# Side chains at the interface of a minibinder and a DNA repair methyltransferase

A helical histidine stands out in the binding site on methylated-DNA--protein-cysteine methyltransferase from Eubacteriales. On a surface built mostly of loops, it offers a partner both a ring to lie against and a backbone to hydrogen-bond with. The partner here is a helical minibinder of 88 residues.

Target sequence: MDLILFDSPAGRLALLGEGACVTGLALPNAPVSRIAEHETPVLAEARRQVLEYLAGARRSFDLPLDPRGTSFQRRVWAALTAIPWGETRTYAQIAAAVGSPRAVRAVGQANHRNPIPILIPCHRVVGADGTLTGYGGGLELKRKLLELEGAWT

Starting binder: SGVTEAQAYRLIFAQKNVERRAIRVLRGLRSPEALRRYRSMPFRDRVRWLRREVRRLGSPRLARLMRELERAYRELERAAREVERAAR

Predicted starting complex, target first:
């Protein structure tokens, strides 16, 4: 498992990789004292694109992502990547998009279990009333990303 | 690298679970000032601060939510120690 840490406008982030793919992005401020870093070309490029996005200079990503999960989870995460920058969808809209319109709660759980936030835009899925009170464990980051995209009032 | 995929994902998800549980406590406080204060402090201080606020208010509902958050935080600490050991 390859790993880098870097400072960003969203706080200190970690990128995770295996082989030539990005497999994870850790939210800021995990309670770790020291971690041995191993930078690879794909992680260096991912860091560059994440920093460009957070600076407002990038609206889409061109990176090899390999999020590990169930087939249902991977279908949900693929549907998230189809949400354009600056737009949002409800959990019900994503459930319909993945062919499981009754599975709204399961979509919310899959959205919460997204191992690569920012790059897989789980922040673009919101509650039916437009609130951030769904399954989002990163409410602080989710709000910042939506504000960056002009999608939060 | 000695860190396995399973260890890394446990850390990521444990961190997300702590944040989700903290949001439930914060909503129970019903205070915009509490949310701003929570956001402004280092992560390592946030759980300790929330515990103090919940204890001050004395609500049995908040105390239950706080216990859930504390369990989640202990899981995060275990996952972090496991990753640090493996990364040595």
């Amino acid at each position: 498992m390859d790993l880098i840490l870097f400072d960003s406008p969203a706080g200190r982030l970690a990128l995770l990789g295996e082989g030539a793919c990005v497999t994870g992005l850790a939210l800021p401020n995990a309670p770790v004292s020291r971690i041995a870093e191993h930078e690879t070309p794909v992680l260096a490029e991912a860091r560059r694109q994440v920093l460009e996005y957070l600076a407002g200079a990038r609206r889409s990503f061109d990176l090899p992502l390999d999020p590990r999960g169930t087939s249902f989870q991977r279908r949900v995460w693929a549907a998230l990547t189809a949400i354009p920058w600056g737009e949002t969808r409800t959990y019900a809209q994503i459930a319909a998009a993945v062919g499981s319109p009754r599975a709204v709660r399961a979509v919310g759980q899959a959205n919460h279990r997204n191992p690569i936030p920012i790059l897989i835009p789980c922040h673009r899925v919101v509650g039916a009333d437009g609130t951030l009170t769904g399954y989002g464990g990163g409410l602080e980051l989710k709000r910042k990303l939506l504000e960056l995209e002009g999608a939060w009032t | 690298s000695g860190v396995t995929e399973a260890q890394a994902y446990r850390l990521i998800f444990a961190q997300k679970n702590v944040e989700r549980r903290a949001i439930r406590v914060l909503r129970g406080l019903r205070s915009p000032e509490a949310l701003r204060r929570y956001r402004s402090m280092p992560f390592r201080d946030r759980v300790r601060w929330l515990r103090r606020e919940v204890r001050r208010l004395g609500s049995p509902r908040l105390a239950r939510l706080m216990r859930e958050l504390e369990r989640a935080y202990r899981e995060l600490e275990r996952a972090a120690r496991e990753v640090e050991r493996a990364a040595r």

None of these binders has been made or assayed, so every structure and every effect on binding is a prediction.

Helix 1 of the binder runs across the site. Helices 2 and 3 approach target Asn29, Glu140 and Arg143, while helix 4 lies along the target loop containing Pro31. Each mutant is built from the best design so far and compared with it, and substitutions are carried forward only if they improve on it.

## Helix 1 and the loop before it

The first mutant is Glu5Asp. Binder Glu5, near the beginning of helix 1, rests against target Met1 and Arg68 and forms a salt bridge with the arginine. The predicted effect of Glu5Asp on binding is unfavorable. The mutant cannot be placed reliably on the target, so its contacts are unknown. Aspartate keeps the charge but has one methylene group fewer, which may leave too little nonpolar surface for packing.

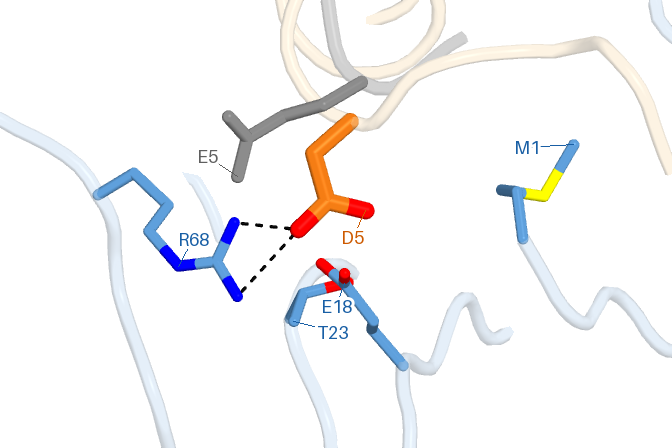
Glu5Asp, with the old side chain in gray, the new one in orange, and target Met1, Glu18, Thr23 and Arg68 in blue. Throughout, dashed lines are the polar contacts of just the one model drawn; the discussion ignores those that don't recur across predictions.

Farther along helix 1, Glu19Tyr replaces a side chain that only grazes target Leu27, Gly137 and Gly138. This substitution pushes predicted binding downward, and no dependable bound structure emerges. Beside two glycines the target surface is largely backbone, which may accommodate a flexible glutamate more easily than a rigid ring.

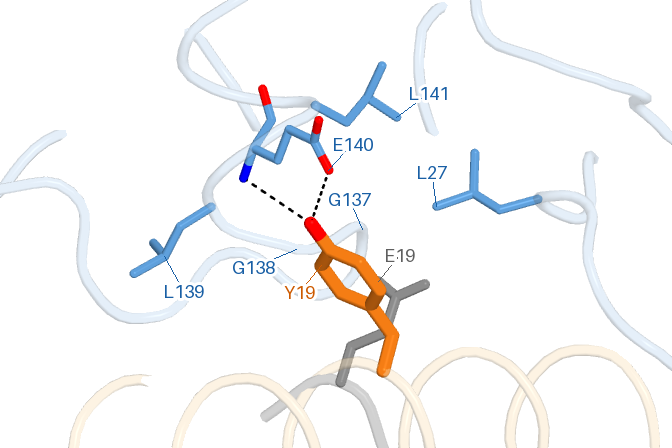
Glu19Tyr beside target Leu27 and the stretch from Gly137 to Leu141.

Val3Trp puts the largest side chain into the binder's opening loop, where valine makes slight contact with target Met1. Computationally, this mutant binds less well than the best design so far. Its position on the target is uncertain, although an indole could plausibly crowd the target's amino terminus.

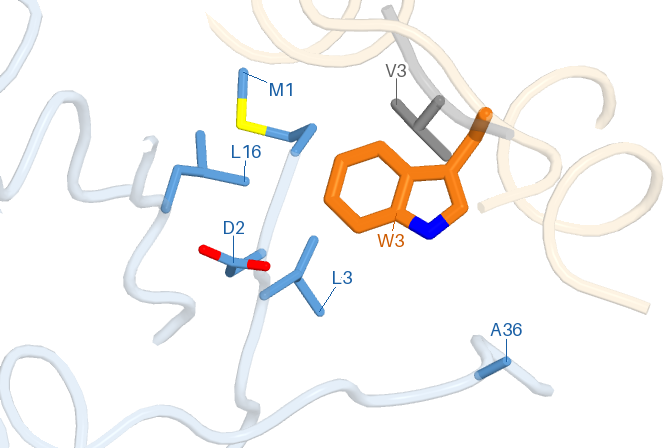
Val3Trp with target Met1, Asp2, Leu3, Leu16 and Ala36.

## The target loop around Pro31

Leu11Gln exchanges a helix 1 leucine, which brushes target Val32, for a polar residue of similar size. Once it is made, the predicted interaction is severely undermined, and the model gives no trustworthy complex. So light a contact does not explain so large a loss. Leucine may help exclude water beside the loop, or support the binder's own fold.

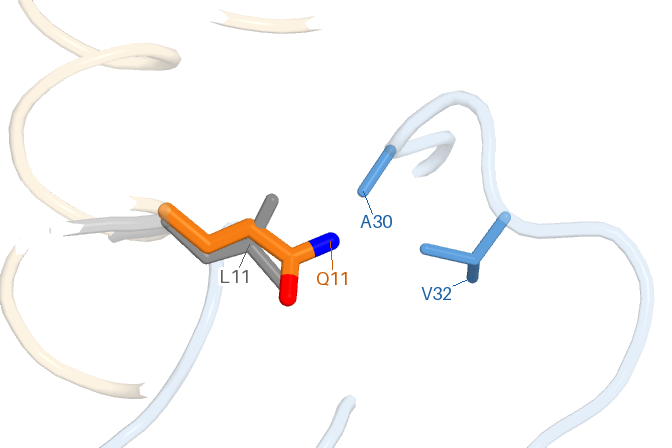
Leu11Gln, laid onto the earlier design's pose, near target Ala30 and Val32.

Leu76His alters a helix 4 residue that lies against target Pro31. Under this substitution, the expected affinity moves downward. No new contacts can be assigned with confidence, but the nonpolar ring of proline is probably better matched by leucine than by a polar imidazole.

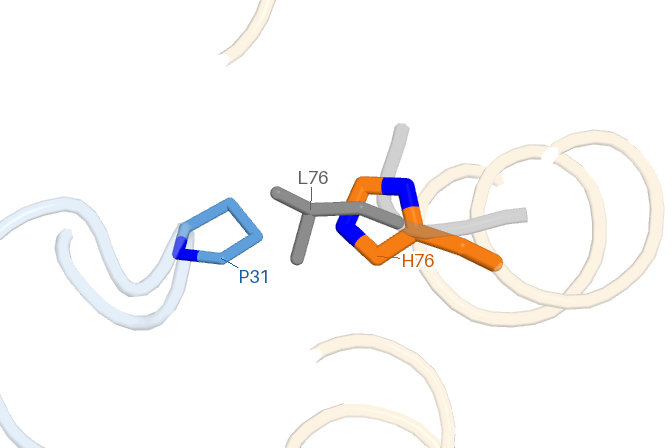
Leu76His opposite target Pro31.

## The central face of helix 1

Tyr9Glu/Phe13Glu/Glu84Met changes three binder residues together. Tyr9 hydrogen-bonds to the backbone of target Thr23 and Arg68, and packs against both and against Pro115. Phe13 covers target Arg113 and Pro115, while Glu84, on helix 4, bonds to the backbone of target Ser33.

The computed verdict is reduced binding, with no well-defined complex. Replacing two aromatic rings around a proline with carboxylates would plausibly cost packing, but no one substitution can be assigned the loss.

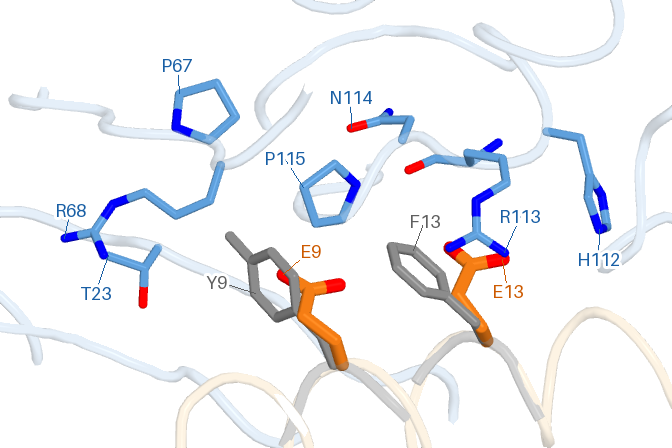
Tyr9Glu and Phe13Glu, laid onto the earlier design's pose, near target Thr23, Arg68, Arg113 and Pro115.

Lys16Leu removes a binder amino group that hydrogen-bonds to the backbone of target His112 and Asn114. Its predicted effect on binding is strongly unfavorable, and the mutant finds no reliable placement. Lysine can donate hydrogen bonds to several carbonyl oxygens at once, whereas a leucine side chain donates none and would probably leave them poorly satisfied.

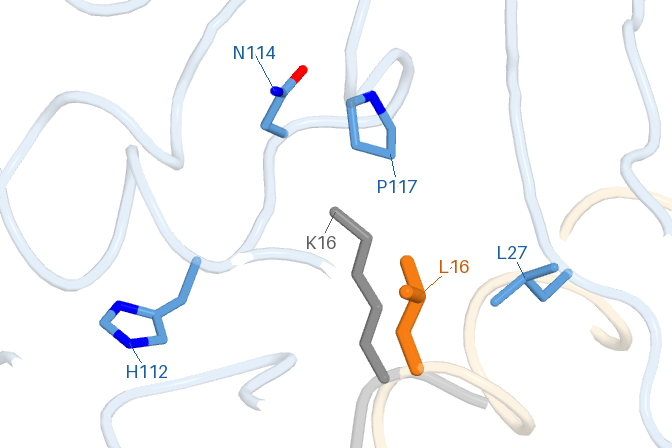
Lys16Leu with target Leu27, His112, Asn114 and Pro117.

Ile12Val trims one carbon from a binder residue seated on two strand residues of the target, Leu16 and Ala26. The change pushes predicted binding sharply downward. Without a credible bound structure the cause must be inferred: strands tend to be rigid, and these may be unable to close the gap left by valine.

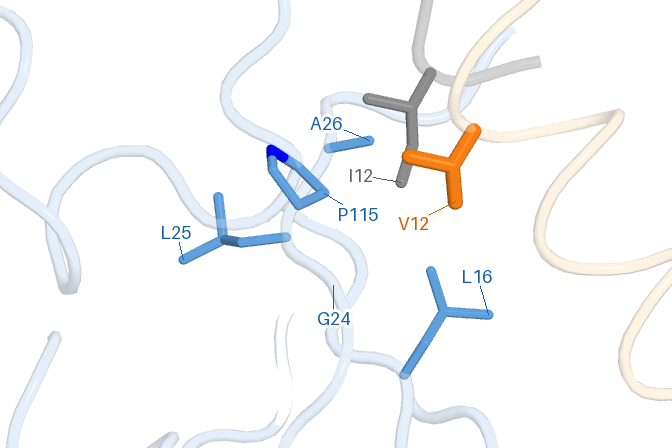
Ile12Val with target Leu16, Gly24, Leu25, Ala26 and Pro115.

## The target helices at His112 and Leu139

Arg20Leu replaces a helix 1 arginine that leans on target His112. Computationally, this mutant binds far better than the best design so far, and Leu20 is carried forward. The leucine only skims target Tyr135, while binder Gln15 gains packing against target Asn29. These modest changes do not account for the size of the gain. Leucine may spare the interface the cost of partly burying a charge near target His112 and Arg113.

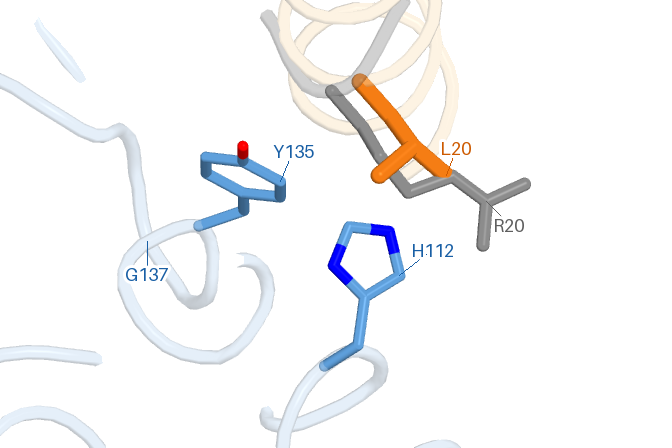
Arg20Leu among target His112, Tyr135 and Gly137.

The next mutant is Asn17Asp/Ile23Thr/Arg39Tyr. On helix 1, Asn17 has no steady target contact and Ile23 now only grazes target Leu139. On helix 2, Arg39 sits near the like charge of target Arg143. Once these substitutions are made, the predicted interaction is greatly strengthened, and all three are kept.

Binder Asp17 lightly touches target His112, and binder Thr23 settles against target Leu139. Tyr39 hydrogen-bonds to the backbone of that leucine and lies against target Glu140. Elsewhere, binder Leu11 and Lys16 gain packing with target Ala30 and Pro117, respectively. Binder Gln15 trades packing with target Asn29 and Ala30 for a bond to the Gly136 backbone, and binder Arg46 loses its salt bridge to target Glu140. Relief of charge repulsion and a closer fit are plausible causes, though the three contributions cannot be separated.

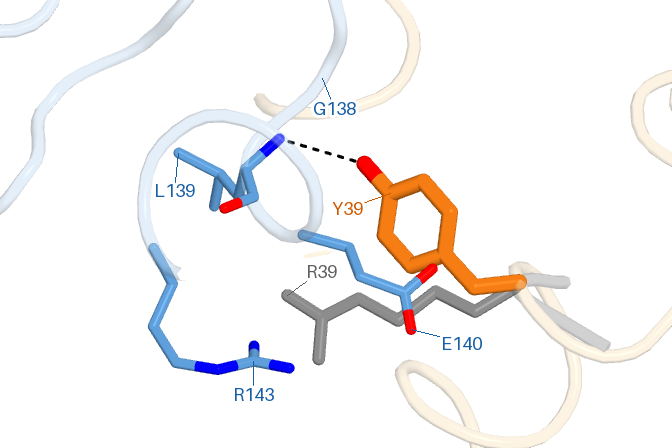
Arg39Tyr beside target Gly138, Leu139, Glu140 and Arg143.

## The target loop from Ala30 to Ala36

Val3Ile/Ala8Arg/Leu11Ile alters the binder's amino-terminal end. Val3 now shares a backbone hydrogen bond with target Met1, Ala8 sits against target Leu16, and Leu11 meets target Ala30. Under these substitutions, the expected affinity falls steeply, and the bound arrangement is unresolved. Arginine may not fit the space that alanine occupies, but the β-branched isoleucine at position 11 or the change in the loop could also contribute.

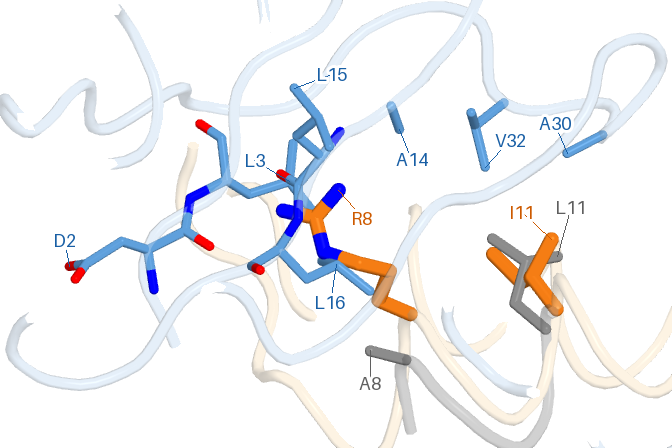
Ala8Arg and Leu11Ile, laid onto the earlier design's pose, near target Leu3, Leu16, Ala30 and Val32.

Leu11Val/Phe13Glu/Val83Gln affects the contacts of binder Leu11 with target Ala30 and of Phe13 with target Arg113 and Pro115. It also replaces Val83 of helix 4, which brushes target Val32 and Ile35. The computed verdict is greatly reduced binding, with no convincing complex. All three substitutions reduce hydrophobic surface. The result agrees with the earlier losses involving positions 11 and 13, but isolates neither.

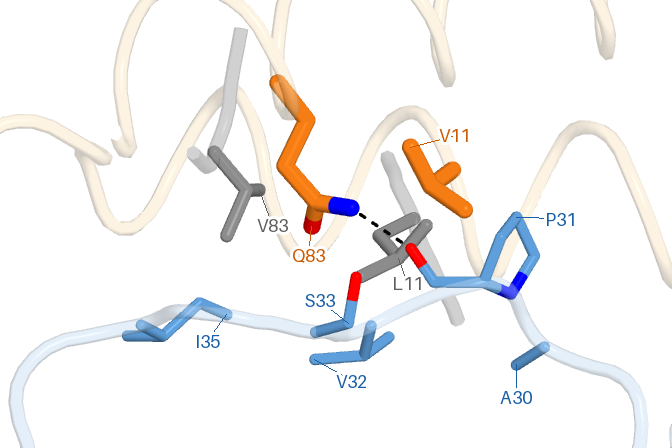
Val83Gln and Leu11Val with target Ala30, Pro31, Val32, Ser33 and Ile35.

Ala87Arg lies at the end of helix 4, where alanine contacts target Ile35 and shares a backbone hydrogen bond with target Ala36. Its predicted effect on binding is about neutral, so alanine stays. Arg87 holds no steady contact, but binder Leu11 and Val83 gain packing with target Val32 and Ile35, respectively. Binder Gln15 also shifts its hydrogen bond from the backbone of target Gly136 to that of Leu27. The gains and losses may simply cancel.

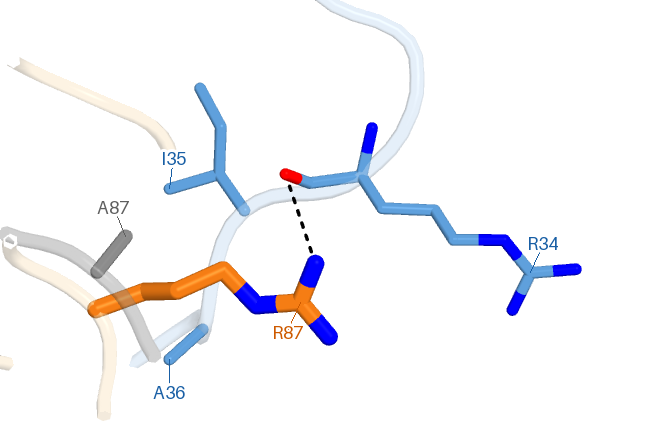
Ala87Arg near target Arg34, Ile35 and Ala36.

Glu84Lys reverses the charge of a helix 4 residue that rests on target Val32 and hydrogen-bonds to both backbone and side chain of target Ser33. The reversal leaves predicted binding essentially where it was and is not kept. Lys84 only skims target Pro31, Ser33 and Ile35, while binder Leu11 and Gln15 pick up contacts with target Val32 and Ala30. Hydrogen bonds at the rim compete with water, so the lost ones may be worth little.

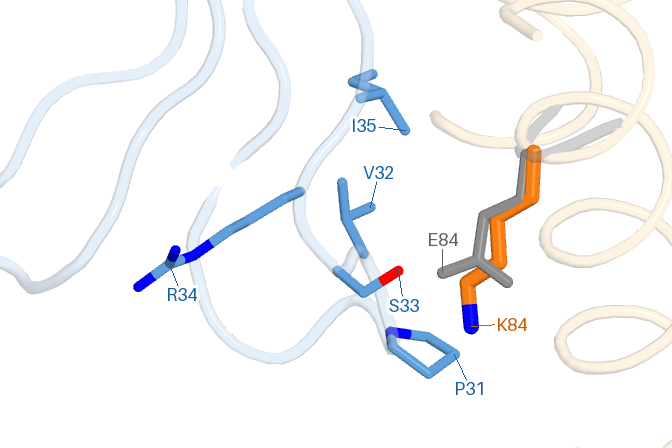
Glu84Lys along the target loop from Pro31 to Ile35.

## The surface at target Arg113 and Arg68

Phe13Tyr adds a hydroxyl to the helix 1 ring that covers target Arg113 and Pro115. Computationally, this mutant binds comparably to the best design so far, and phenylalanine is retained. Tyr13 still lies against Arg113 and bonds to its backbone, but no longer packs with Pro115. Binder Leu11 and Glu84 gain contacts with target Val32 and Ile35. The new interactions appear to offset the lost packing.

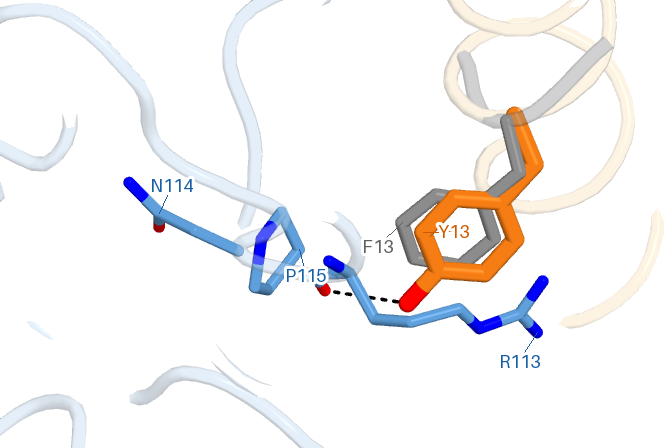
Phe13Tyr with target Arg113, Asn114 and Pro115.

Glu5Leu returns to the helix 1 glutamate that contacts target Met1 and Arg68. Its carboxylate pairs with the arginine but also lies near the like charge of target Glu18. Once the substitution is made, the predicted interaction is strengthened, and Leu5 is kept.

The leucine nestles among target Met1, Glu18, Thr23 and Arg68. Binder Val3 gains packing with target Met1 and Ile35, and binder Ala8 moves from target Leu16 to Met1. Binder Ser1 loses its hydrogen bond to Met1, and Leu11 leaves target Ala30. Together with Glu5Asp, this suggests that nonpolar packing and relief of repulsion outweigh the salt bridge.

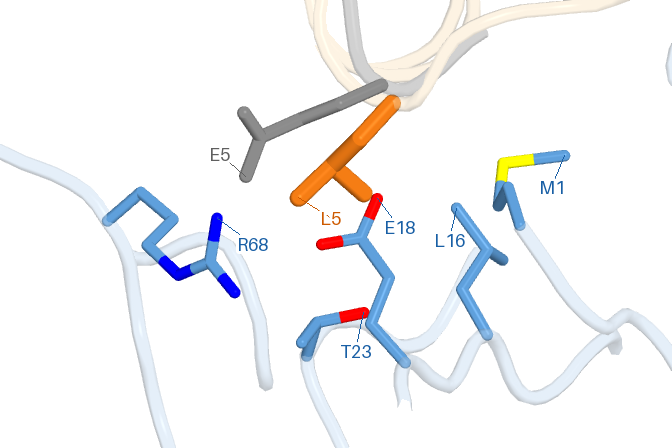
Glu5Leu among target Met1, Leu16, Glu18, Thr23 and Arg68.

## The interface as a whole

The best design overall carries Glu5Leu/Asn17Asp/Arg20Leu/Ile23Thr/Arg39Tyr. Its interface is modelled with confidence, and it is predicted to bind far better than the starting binder.

Final binder: SGVTLAQAYRLIFAQKDVELRATRVLRGLRSPEALRRYYSMPFRDRVRWLRREVRRLGSPRLARLMRELERAYRELERAAREVERAAR

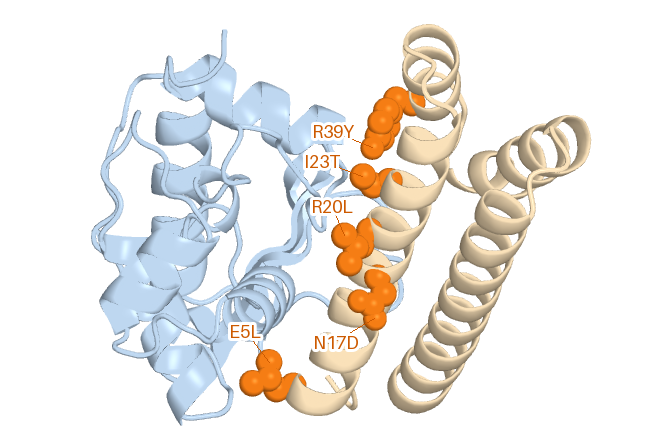
The final complex, with the target in pale blue, the binder in pale orange, and the side chains that differ from the start as orange spheres.

The predictions favor an interface carried by helix 1. Its most sensitive positions are Ile12 on the target's strands, Leu11 beside target Pro31 and Val32, and Lys16, which bonds to the backbone of target His112 and Asn114. Leucine is preferred to the charged residues tried at binder positions 5 and 20, and to histidine at position 76 on helix 4.

Aromatic rings at binder positions 9 and 13 also appear favored, with phenylalanine or tyrosine serving at 13, although the rings are only ever removed alongside other changes. Binder Asp17, Thr23 and Tyr39 are supported as a set, while positions 84 and 87 each tolerate a positive charge without benefit.

The predictions argue against bulky rings at binder positions 3 and 19, aspartate at 5, and polar replacements for Leu11 or Leu76. They particularly disfavor shortening Ile12 or removing the hydrogen-bonding amino group of Lys16.